# Editing a minibinder against RsfS

The target was the ribosomal silencing factor RsfS from Chloroflexota.

Target sequence: MFIFVQNKEIILDTGKIARLIVDIAADKKAVDIVLLDIGKVTTLADYFVICEGNSDRQIKSIDEGIRKGLKEKDVKMLYHEGIAKSGWVLIDYGDIIVHIFSPEKREYYQLEALWRDATTLLKML

Starting binder sequence: MSEVDKHLRRKLLKIRKELKKMHKKEKNPDKKQAKKDVIDSVEETLKTGAYQEHYAPLVLLFEKVR

Folding the sequences together gives this model.
Amino acid sequence: MFIFVQNKEIILDTGKIARLIVDIAADKKAVDIVLLDIGKVTTLADYFVICEGNSDRQIKSIDEGIRKGLKEKDVKMLYHEGIAKSGWVLIDYGDIIVHIFSPEKREYYQLEALWRDATTLLKML
Amino acid sequence: MSEVDKHLRRKLLKIRKELKKMHKKEKNPDKKQAKKDVIDSVEETLKTGAYQEHYAPLVLLFEKVR
């Protein structure tokens, strides 16, 4: 007798999905990974994931890794914009927004500083 | 309207609502004007339906001026 474990339990937990994104970014060697809980300060999303790639190739690897890993977990991407060469990629998963920056764009926008009223759940490197 | 456009419109409506609240409470004239400029850009996008052309920049502008 086989018992089916519902695959959606982990996928439906937005916080666990956000941490999965962080884990994938770290596996792709992203720098300065920040996970922000913003749900208390805005209705735009529940979480921001902000990270940095040191080259166009690394930004592409992070972007593709996140999108592939979440697709494998049946997490629907609702919008994607940007390419690695532009230095900024945005991925919208509904209640999670992911920003992947080049070092130059990360410094220019300083999003972490703009969200000082949010709770930082995790910061790597 | 595509599924993507419906999603982006919904997000822009949330941004507009929050910025209008923050604009009313803002006492610094330069910051108040900056919020109004983004509100106006969001409202123009909502009017024209050009969601995919403007969504990502408007998210960044919202994050900057809030």
């Amino acid at each position: 007798m086989f018992i089916f474990v519902q695959n959606k339990e982990i996928i439906l937990d937005t916080g666990k999905i956000a941490r999965l994104i962080v884990d994938i970014a770290a596996d792709k060697k992203a720098v300065d990974i920040v996970l922000l809980d913003i749900g208390k300060v805005t209705t735009l999303a529940d979480y921001f994931v902000i990270c940095e790639g040191n080259s166009d190739r690394q930004i592409k690897s992070i972007d593709e890794g996140i999108r592939k890993g979440l697709k494998e977990k049946d997490v629907k991407m609702l919008y994607h914009e940007g390419i690695a060469k532009s230095g900024w990629v945005l991925i919208d998963y509904g209640d999670i927004i992911v920003h992947i920056f080049s070092p130059e764009k990360r410094e220019y926008y300083q999003l972490e500083a703009l969200w000082r009223d949010a709770t930082t759940l995790l910061k790597m490197l | 309207m595509s599924e993507v456009d419906k999603h982006l419109r919904r997000k822009l409506l949330k941004i507009r609502k929050e910025l209008k609240k923050m604009h009313k409470k803002e006492k610094n004239p330069d910051k108040k004007q900056a919020k109004k400029d983004v509100i106006d850009s969001v409202e123009e996008t909502l009017k024209t339906g050009a969601y995919q052309e403007h969504y990502a920049p408007l998210v960044l502008l919202f994050e900057k001026v809030r």

All structures and effects on binding were computed, and none has been tested experimentally.

## Mutant 1

With arginine in place of Gln52, valine in place of Tyr55, isoleucine in place of Leu60 and leucine in place of Phe62, the binder was predicted to bind much less readily than the starting design. It could not be placed reliably on the target. Tyr55, in the binder's third helix, had rested against target Tyr79 and hydrogen-bonded to target Asp92. Valine's short, nonpolar side chain could not make that bond, one possible cause among the four edits.

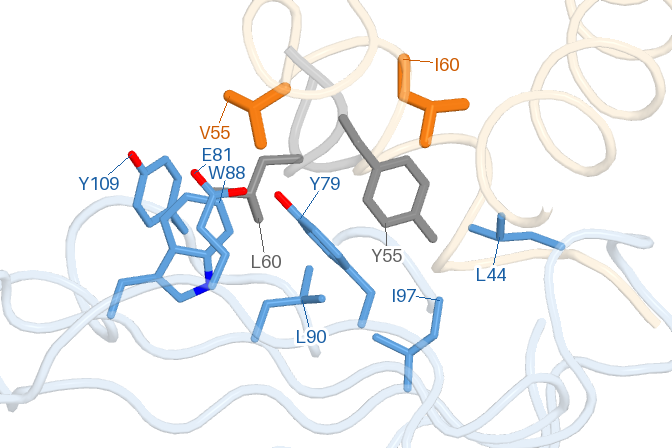
Isoleucine 60 and valine 55 overlaid on the earlier pose near target Tyr79, Trp88 and Leu90, with old side chains gray, new ones orange and target residues blue. Only one of the repeated predictions is pictured each time, with dashes for its possible hydrogen bonds; a bond that most other predictions lack is treated as absent in the text.

## Mutant 2

Glutamate in place of Pro57 and aspartate in place of Glu63, both in the third helix, were computed to stabilize binding. Asp63 kept the packing against target Phe48, Leu111 and Trp115, but hydrogen-bonded to Trp115 instead of His99. Glu57 only grazed target Trp88, though removing proline may have helped the helix. Both edits were carried forward in what became the current lead.

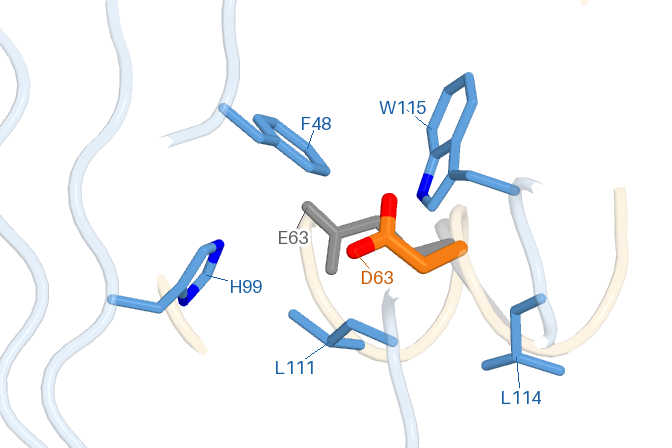
Aspartate in place of Glu63, near target Phe48, His99 and Trp115.

## Mutant 3

Threonine in place of Val4, aspartate in place of Asn28, isoleucine in place of Leu60 and methionine in place of Asp63 appeared to boost predicted binding. Met63 lay against target Ile38, Phe48 and Leu114, greasy surroundings that plausibly suited it better than a charge. Ile60 kept target Trp88 and Tyr109 and exchanged Leu111 for His99. Thr4 still touched target Tyr79, while Asp28, in a loop, made no lasting contact. All four entered the current lead.

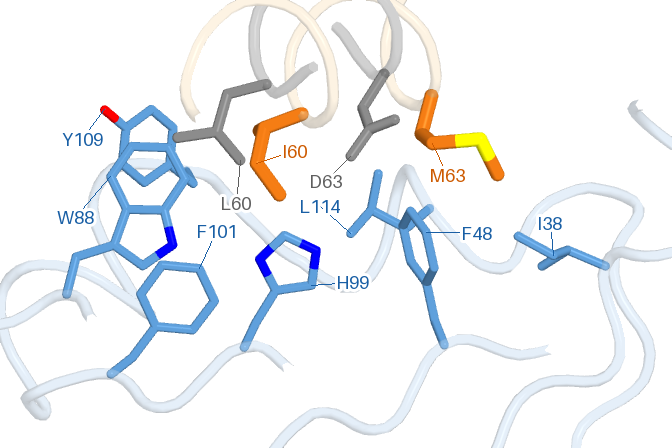
Methionine 63 and isoleucine 60 among target Ile38, Phe48, Trp88 and Tyr109.

## Mutant 4

Glutamine in place of Glu18 and alanine in place of Glu57 made a losing pair for predicted binding. From the first helix, Glu18 had hydrogen-bonded to target Thr42 and Thr43, including the Thr43 backbone. Gln18 kept Thr42 but traded Thr43 for the Val41 backbone, suggesting that a carboxylate fitted this loop better. Ala57 also lost most of the contact with target Trp88.

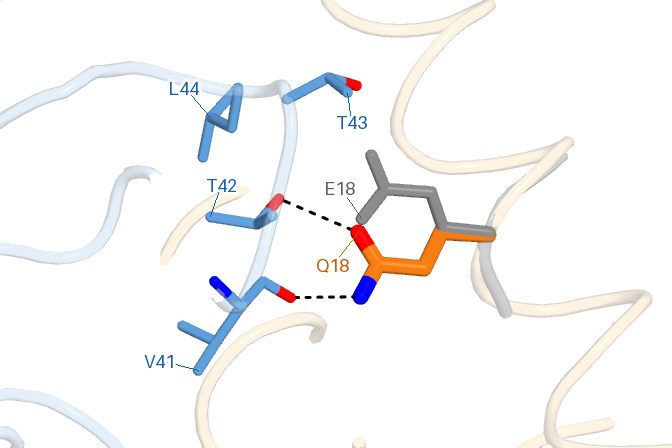
Glutamine in place of Glu18, beside target Val41, Thr42 and Thr43.

## Mutant 5

Against the current lead, the mutant with valine in place of Thr45 and leucine in place of Lys64 was probably the stronger binder in the model. Near the end of the third helix, Lys64 had only brushed target Tyr109 and Leu114. Leucine settled against both, likely covering nonpolar surface better, and binder Glu57 gained a hydrogen bond to Tyr109. Val45, in the second helix, had no steady target partner. Both edits joined the current lead.

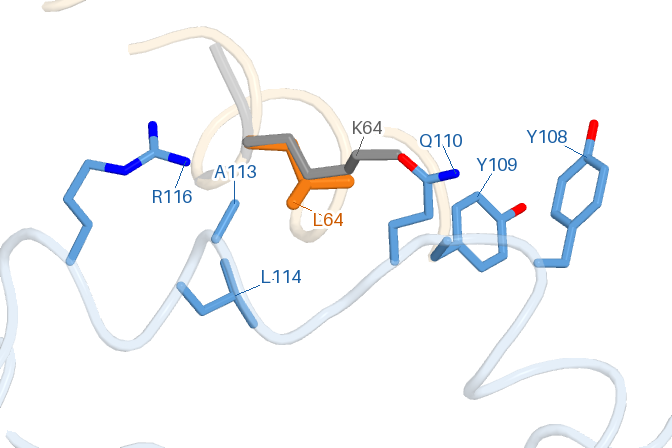
Leucine in place of Lys64, near target Tyr109 and Leu114.

## Mutant 6

The binder bearing isoleucine in place of Leu8 and valine in place of Glu57 fell far short of the current lead in predicted binding. Ile8 still met target Tyr79, and Val57 still met target Trp88 but could not hydrogen-bond to Tyr109. Binder Tyr55, Ala56 and Val59 lost contacts too. Both new side chains branch next to the backbone, which may have strained their helices.

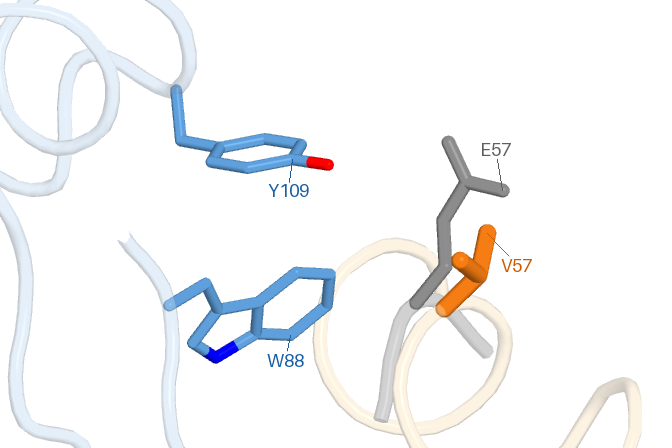
Valine in place of Glu57, beside target Trp88 and Tyr109.

## Mutant 7

Given serine in place of Glu18 and aspartate in place of Glu53, the binder was expected to bind less readily. Serine seemed too short to reach the target's Thr42–Thr43 loop properly, and the hydrogen bonds there vanished. Asp53, in the loop before the third helix, kept both its backbone bond to target Tyr79 and a like charge near target Glu81. Position 18 was therefore the likelier cause.

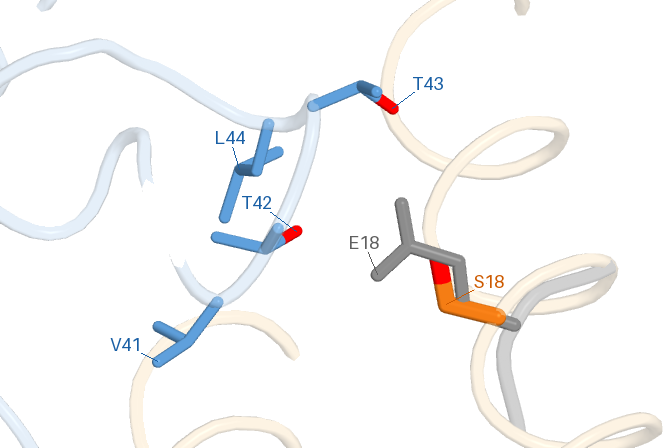
Serine in place of Glu18, facing target Thr42 and Thr43.

## Mutant 8

Asparagine in place of Leu8 and glutamate in place of Tyr55 were computed to be strongly destabilizing for binding. No trustworthy pose emerged. Both original residues had packed against target Tyr79, and Tyr55 also against Leu90 and Asp92. The edits probably stripped away nonpolar cover while bringing a negative charge toward Asp92.

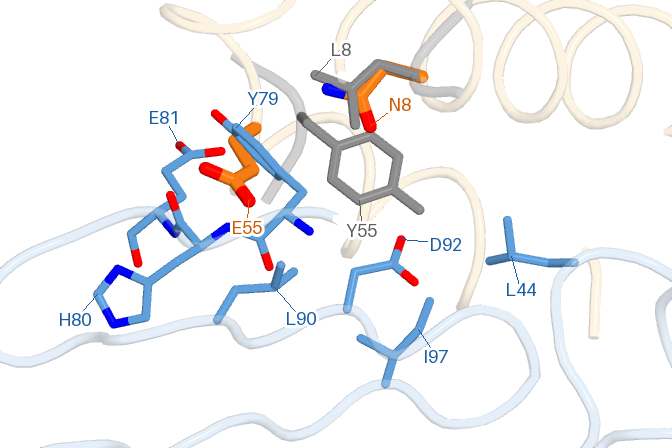
Glutamate 55 and asparagine 8 overlaid on the earlier pose near target Tyr79, Leu90 and Asp92.

## Mutant 9

Tyrosine in place of His23, threonine in place of Val45, glycine in place of His54 and lysine in place of Glu57 together appeared neutral for predicted binding. Positions 23 and 45 made no steady target contact. Gly54 gained a backbone hydrogen bond to target Glu81, while Lys57 kept target Trp88 but lost the bond to Tyr109. That bond was apparently dispensable, or its loss was offset. The current lead stayed unchanged.

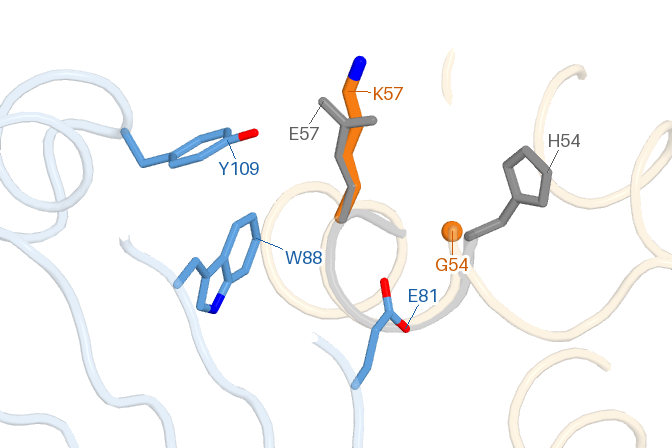
Lysine 57 and glycine 54 near target Glu81, Trp88 and Tyr109.

## Mutant 10

Valine in place of Ala56 and tyrosine in place of Glu57 lost heavily in predicted binding. The model found no convincing pose. In the third helix, Ala56 had nestled against target Glu81, Trp88 and Leu90, with its backbone bonded to Glu81. A branched side chain may have crowded that spot, although the neighboring tyrosine could also have been responsible.

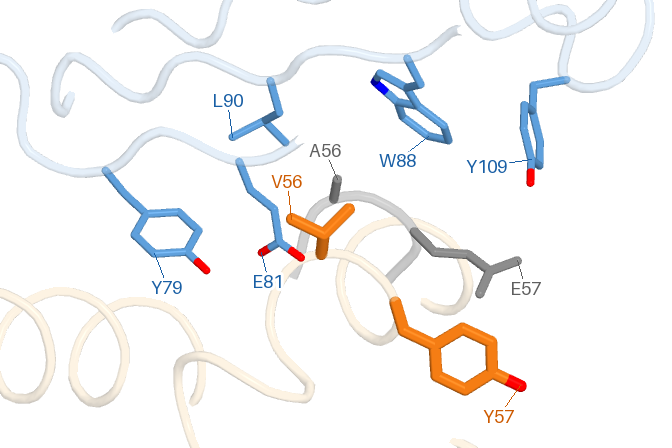
Valine 56 and tyrosine 57 near target Glu81, Trp88, Leu90 and Tyr109.

## Mutant 11

The mutant with valine in place of Thr4, glutamine in place of Glu53, tyrosine in place of His54 and lysine in place of Leu64 was probably a weaker binder than the current lead in the model. Lys64 again only skimmed target Tyr109 and Leu114, supporting a preference for leucine. However, Gln53 also lost the backbone bond to target Tyr79, and Tyr54 made no steady contact, so the cost could have been shared.

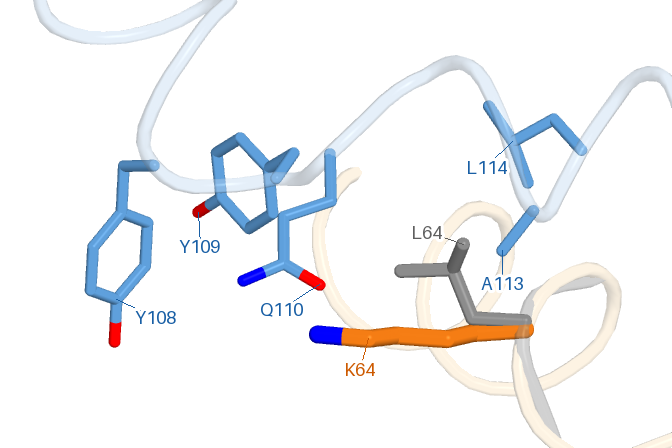
Lysine in place of Leu64, near target Tyr109, Gln110 and Leu114.

## Mutant 12

The binder bearing arginine in place of Ala56 and arginine in place of Met63 badly underperformed the current lead in predicted binding. Arg56 added a salt bridge to target Glu81 and a bond to the Trp88 backbone. Arg63 reached the target's Tyr109 backbone but abandoned Ile38, Thr42 and Phe48, and binder Glu57 lost its grip on Trp88 and Tyr109. The new polar contacts apparently could not repay the lost packing and the cost of fitting large, charged groups.

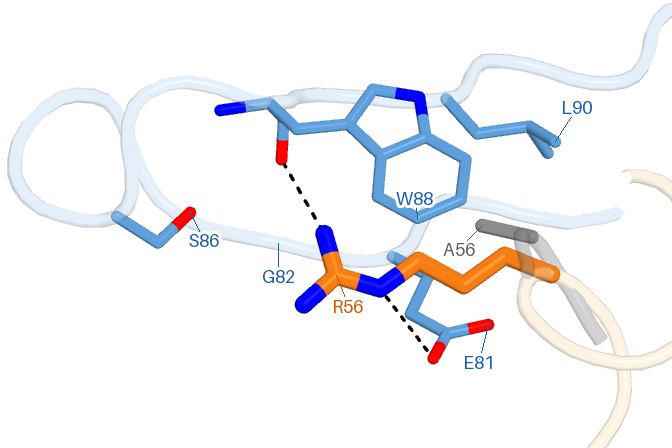
Arginine in place of Ala56, beside target Glu81, Trp88 and Leu90.

## Mutant 13

With leucine in place of Thr4 and tryptophan in place of Leu64, the binder was predicted to bind far less readily. Leu4 kept target Tyr79. Trp64 lay against target Tyr109, Gln110 and Leu114 and bonded to the Tyr109 backbone, but binder Tyr55, Glu57 and Ile60 lost contacts. The large ring may have nudged the third helix out of position.

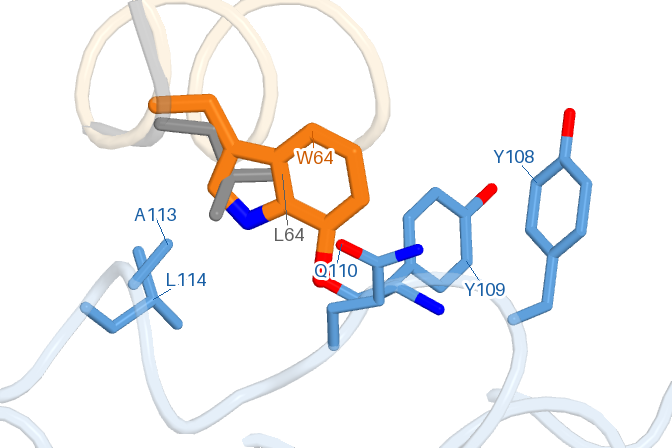
Tryptophan in place of Leu64, against target Tyr109, Gln110 and Leu114.

## Mutant 14

Methionine in place of His7, phenylalanine in place of Glu57, methionine in place of Val59 and glutamine in place of Phe62 were computed to destabilize binding severely. The pose became uncertain. From the first helix, His7 had hydrogen-bonded to target Asp92, which methionine could not mimic. Val59 and Phe62 had both covered target Leu44, and a longer or more polar side chain may have disrupted that fit. No single edit could be blamed.

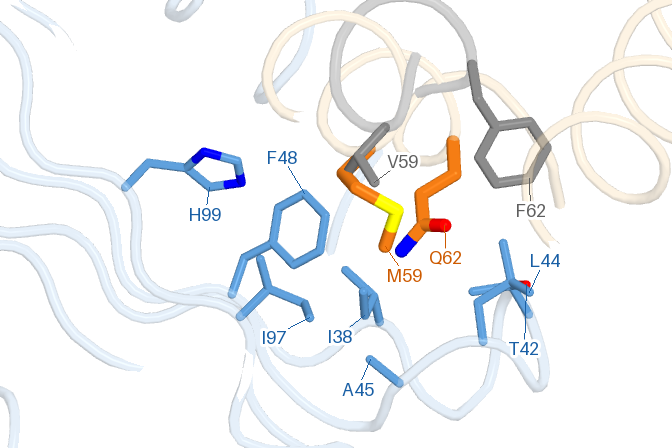
Methionine 59 and glutamine 62 near target Thr42, Leu44 and Phe48.

## Mutant 15

Histidine in place of Lys11 and serine in place of Glu18 appeared to compromise predicted binding greatly. No dependable pose remained. Lys11, in the first helix, had reached the backbones of target Leu44 and Gly94 with its charged tip. Since Ser18 had still allowed a pose in mutant 7, the shorter, mostly neutral histidine probably added to the damage.

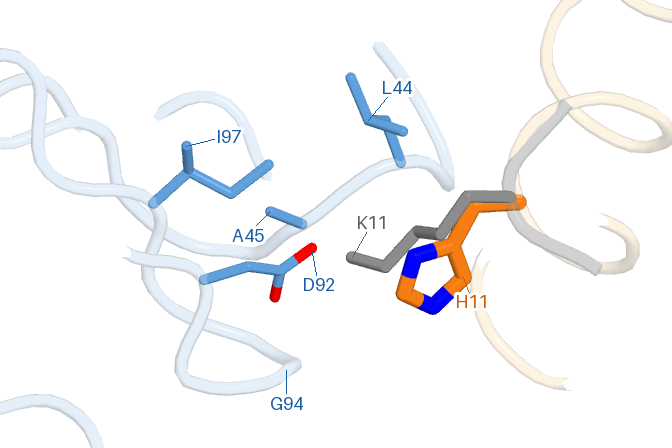
Histidine in place of Lys11, overlaid on the earlier pose near target Leu44, Asp92 and Gly94.

## Mutant 16

Tryptophan in place of Lys11, isoleucine in place of Gln52, tyrosine in place of Met63 and threonine in place of Arg66 lost by a wide margin in predicted binding. The binder could not be positioned with confidence. Tryptophan lacked lysine's charged tip, and rigid tyrosine may not have fitted where methionine lay against target Ile38 and Phe48. The edits also removed Gln52, which had touched target Tyr79, and the terminal Arg66, which had bonded to the target's Val41 backbone.

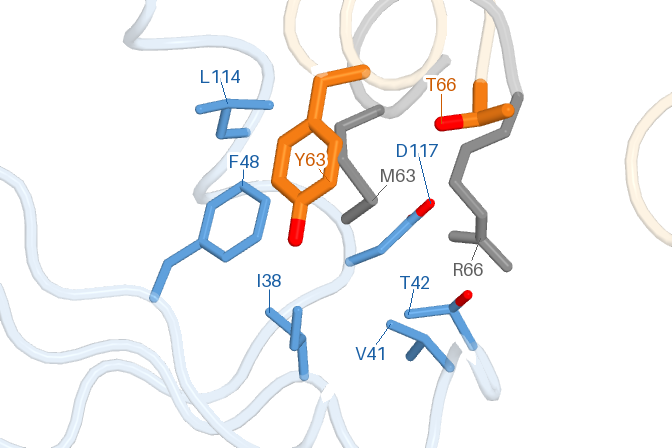
Tyrosine 63 and threonine 66 overlaid on the earlier pose near target Ile38, Val41 and Phe48.

## The final design

Mutant 5 was the best overall, with a confidently modeled interface and much better predicted binding than the start. It carried Thr4, Asp28, Val45, Glu57, Ile60, Met63 and Leu64.

Final binder sequence: MSETDKHLRRKLLKIRKELKKMHKKEKDPDKKQAKKDVIDSVEEVLKTGAYQEHYAELVILFMLVR

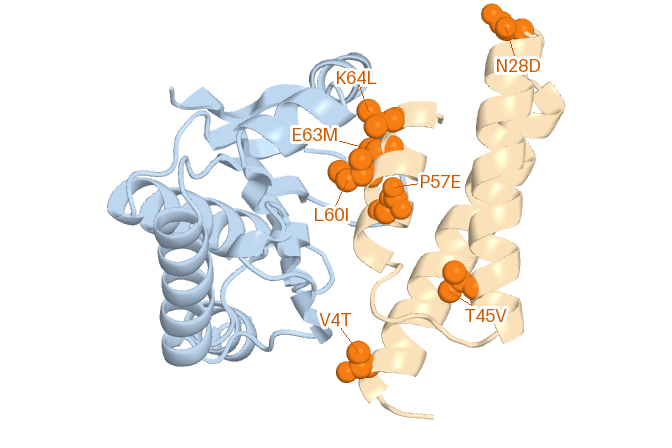
The final complex, with the target pale blue, the binder pale orange and side chains that differ from the start as orange spheres.

## What the target wants from a binder

The predictions favored medium-sized nonpolar side chains along the binder's third helix: Ile60 against target Trp88, Phe101 and Tyr109, Met63 against Ile38 and Phe48, and Leu64 against Tyr109 and Leu114. Binder Val59 and Phe62 covered target Leu44, Leu8 and Tyr55 covered target Tyr79, and small Ala56 fitted beside target Trp88 and Leu90.

They also favored keeping the polar anchors: binder His7 and Tyr55 for target Asp92, Lys11 for the Leu44 and Gly94 backbones, and Glu18 for Thr42 and Thr43. Position 57 did best with long, charged glutamate or lysine.

They disfavored larger residues at 56, arginine or tyrosine at 63, tryptophan at 64, valine or aromatics at 57, and replacing the anchors, even when new hydrogen bonds appeared. Because every mutant combined edits, each of these preferences remains an inference.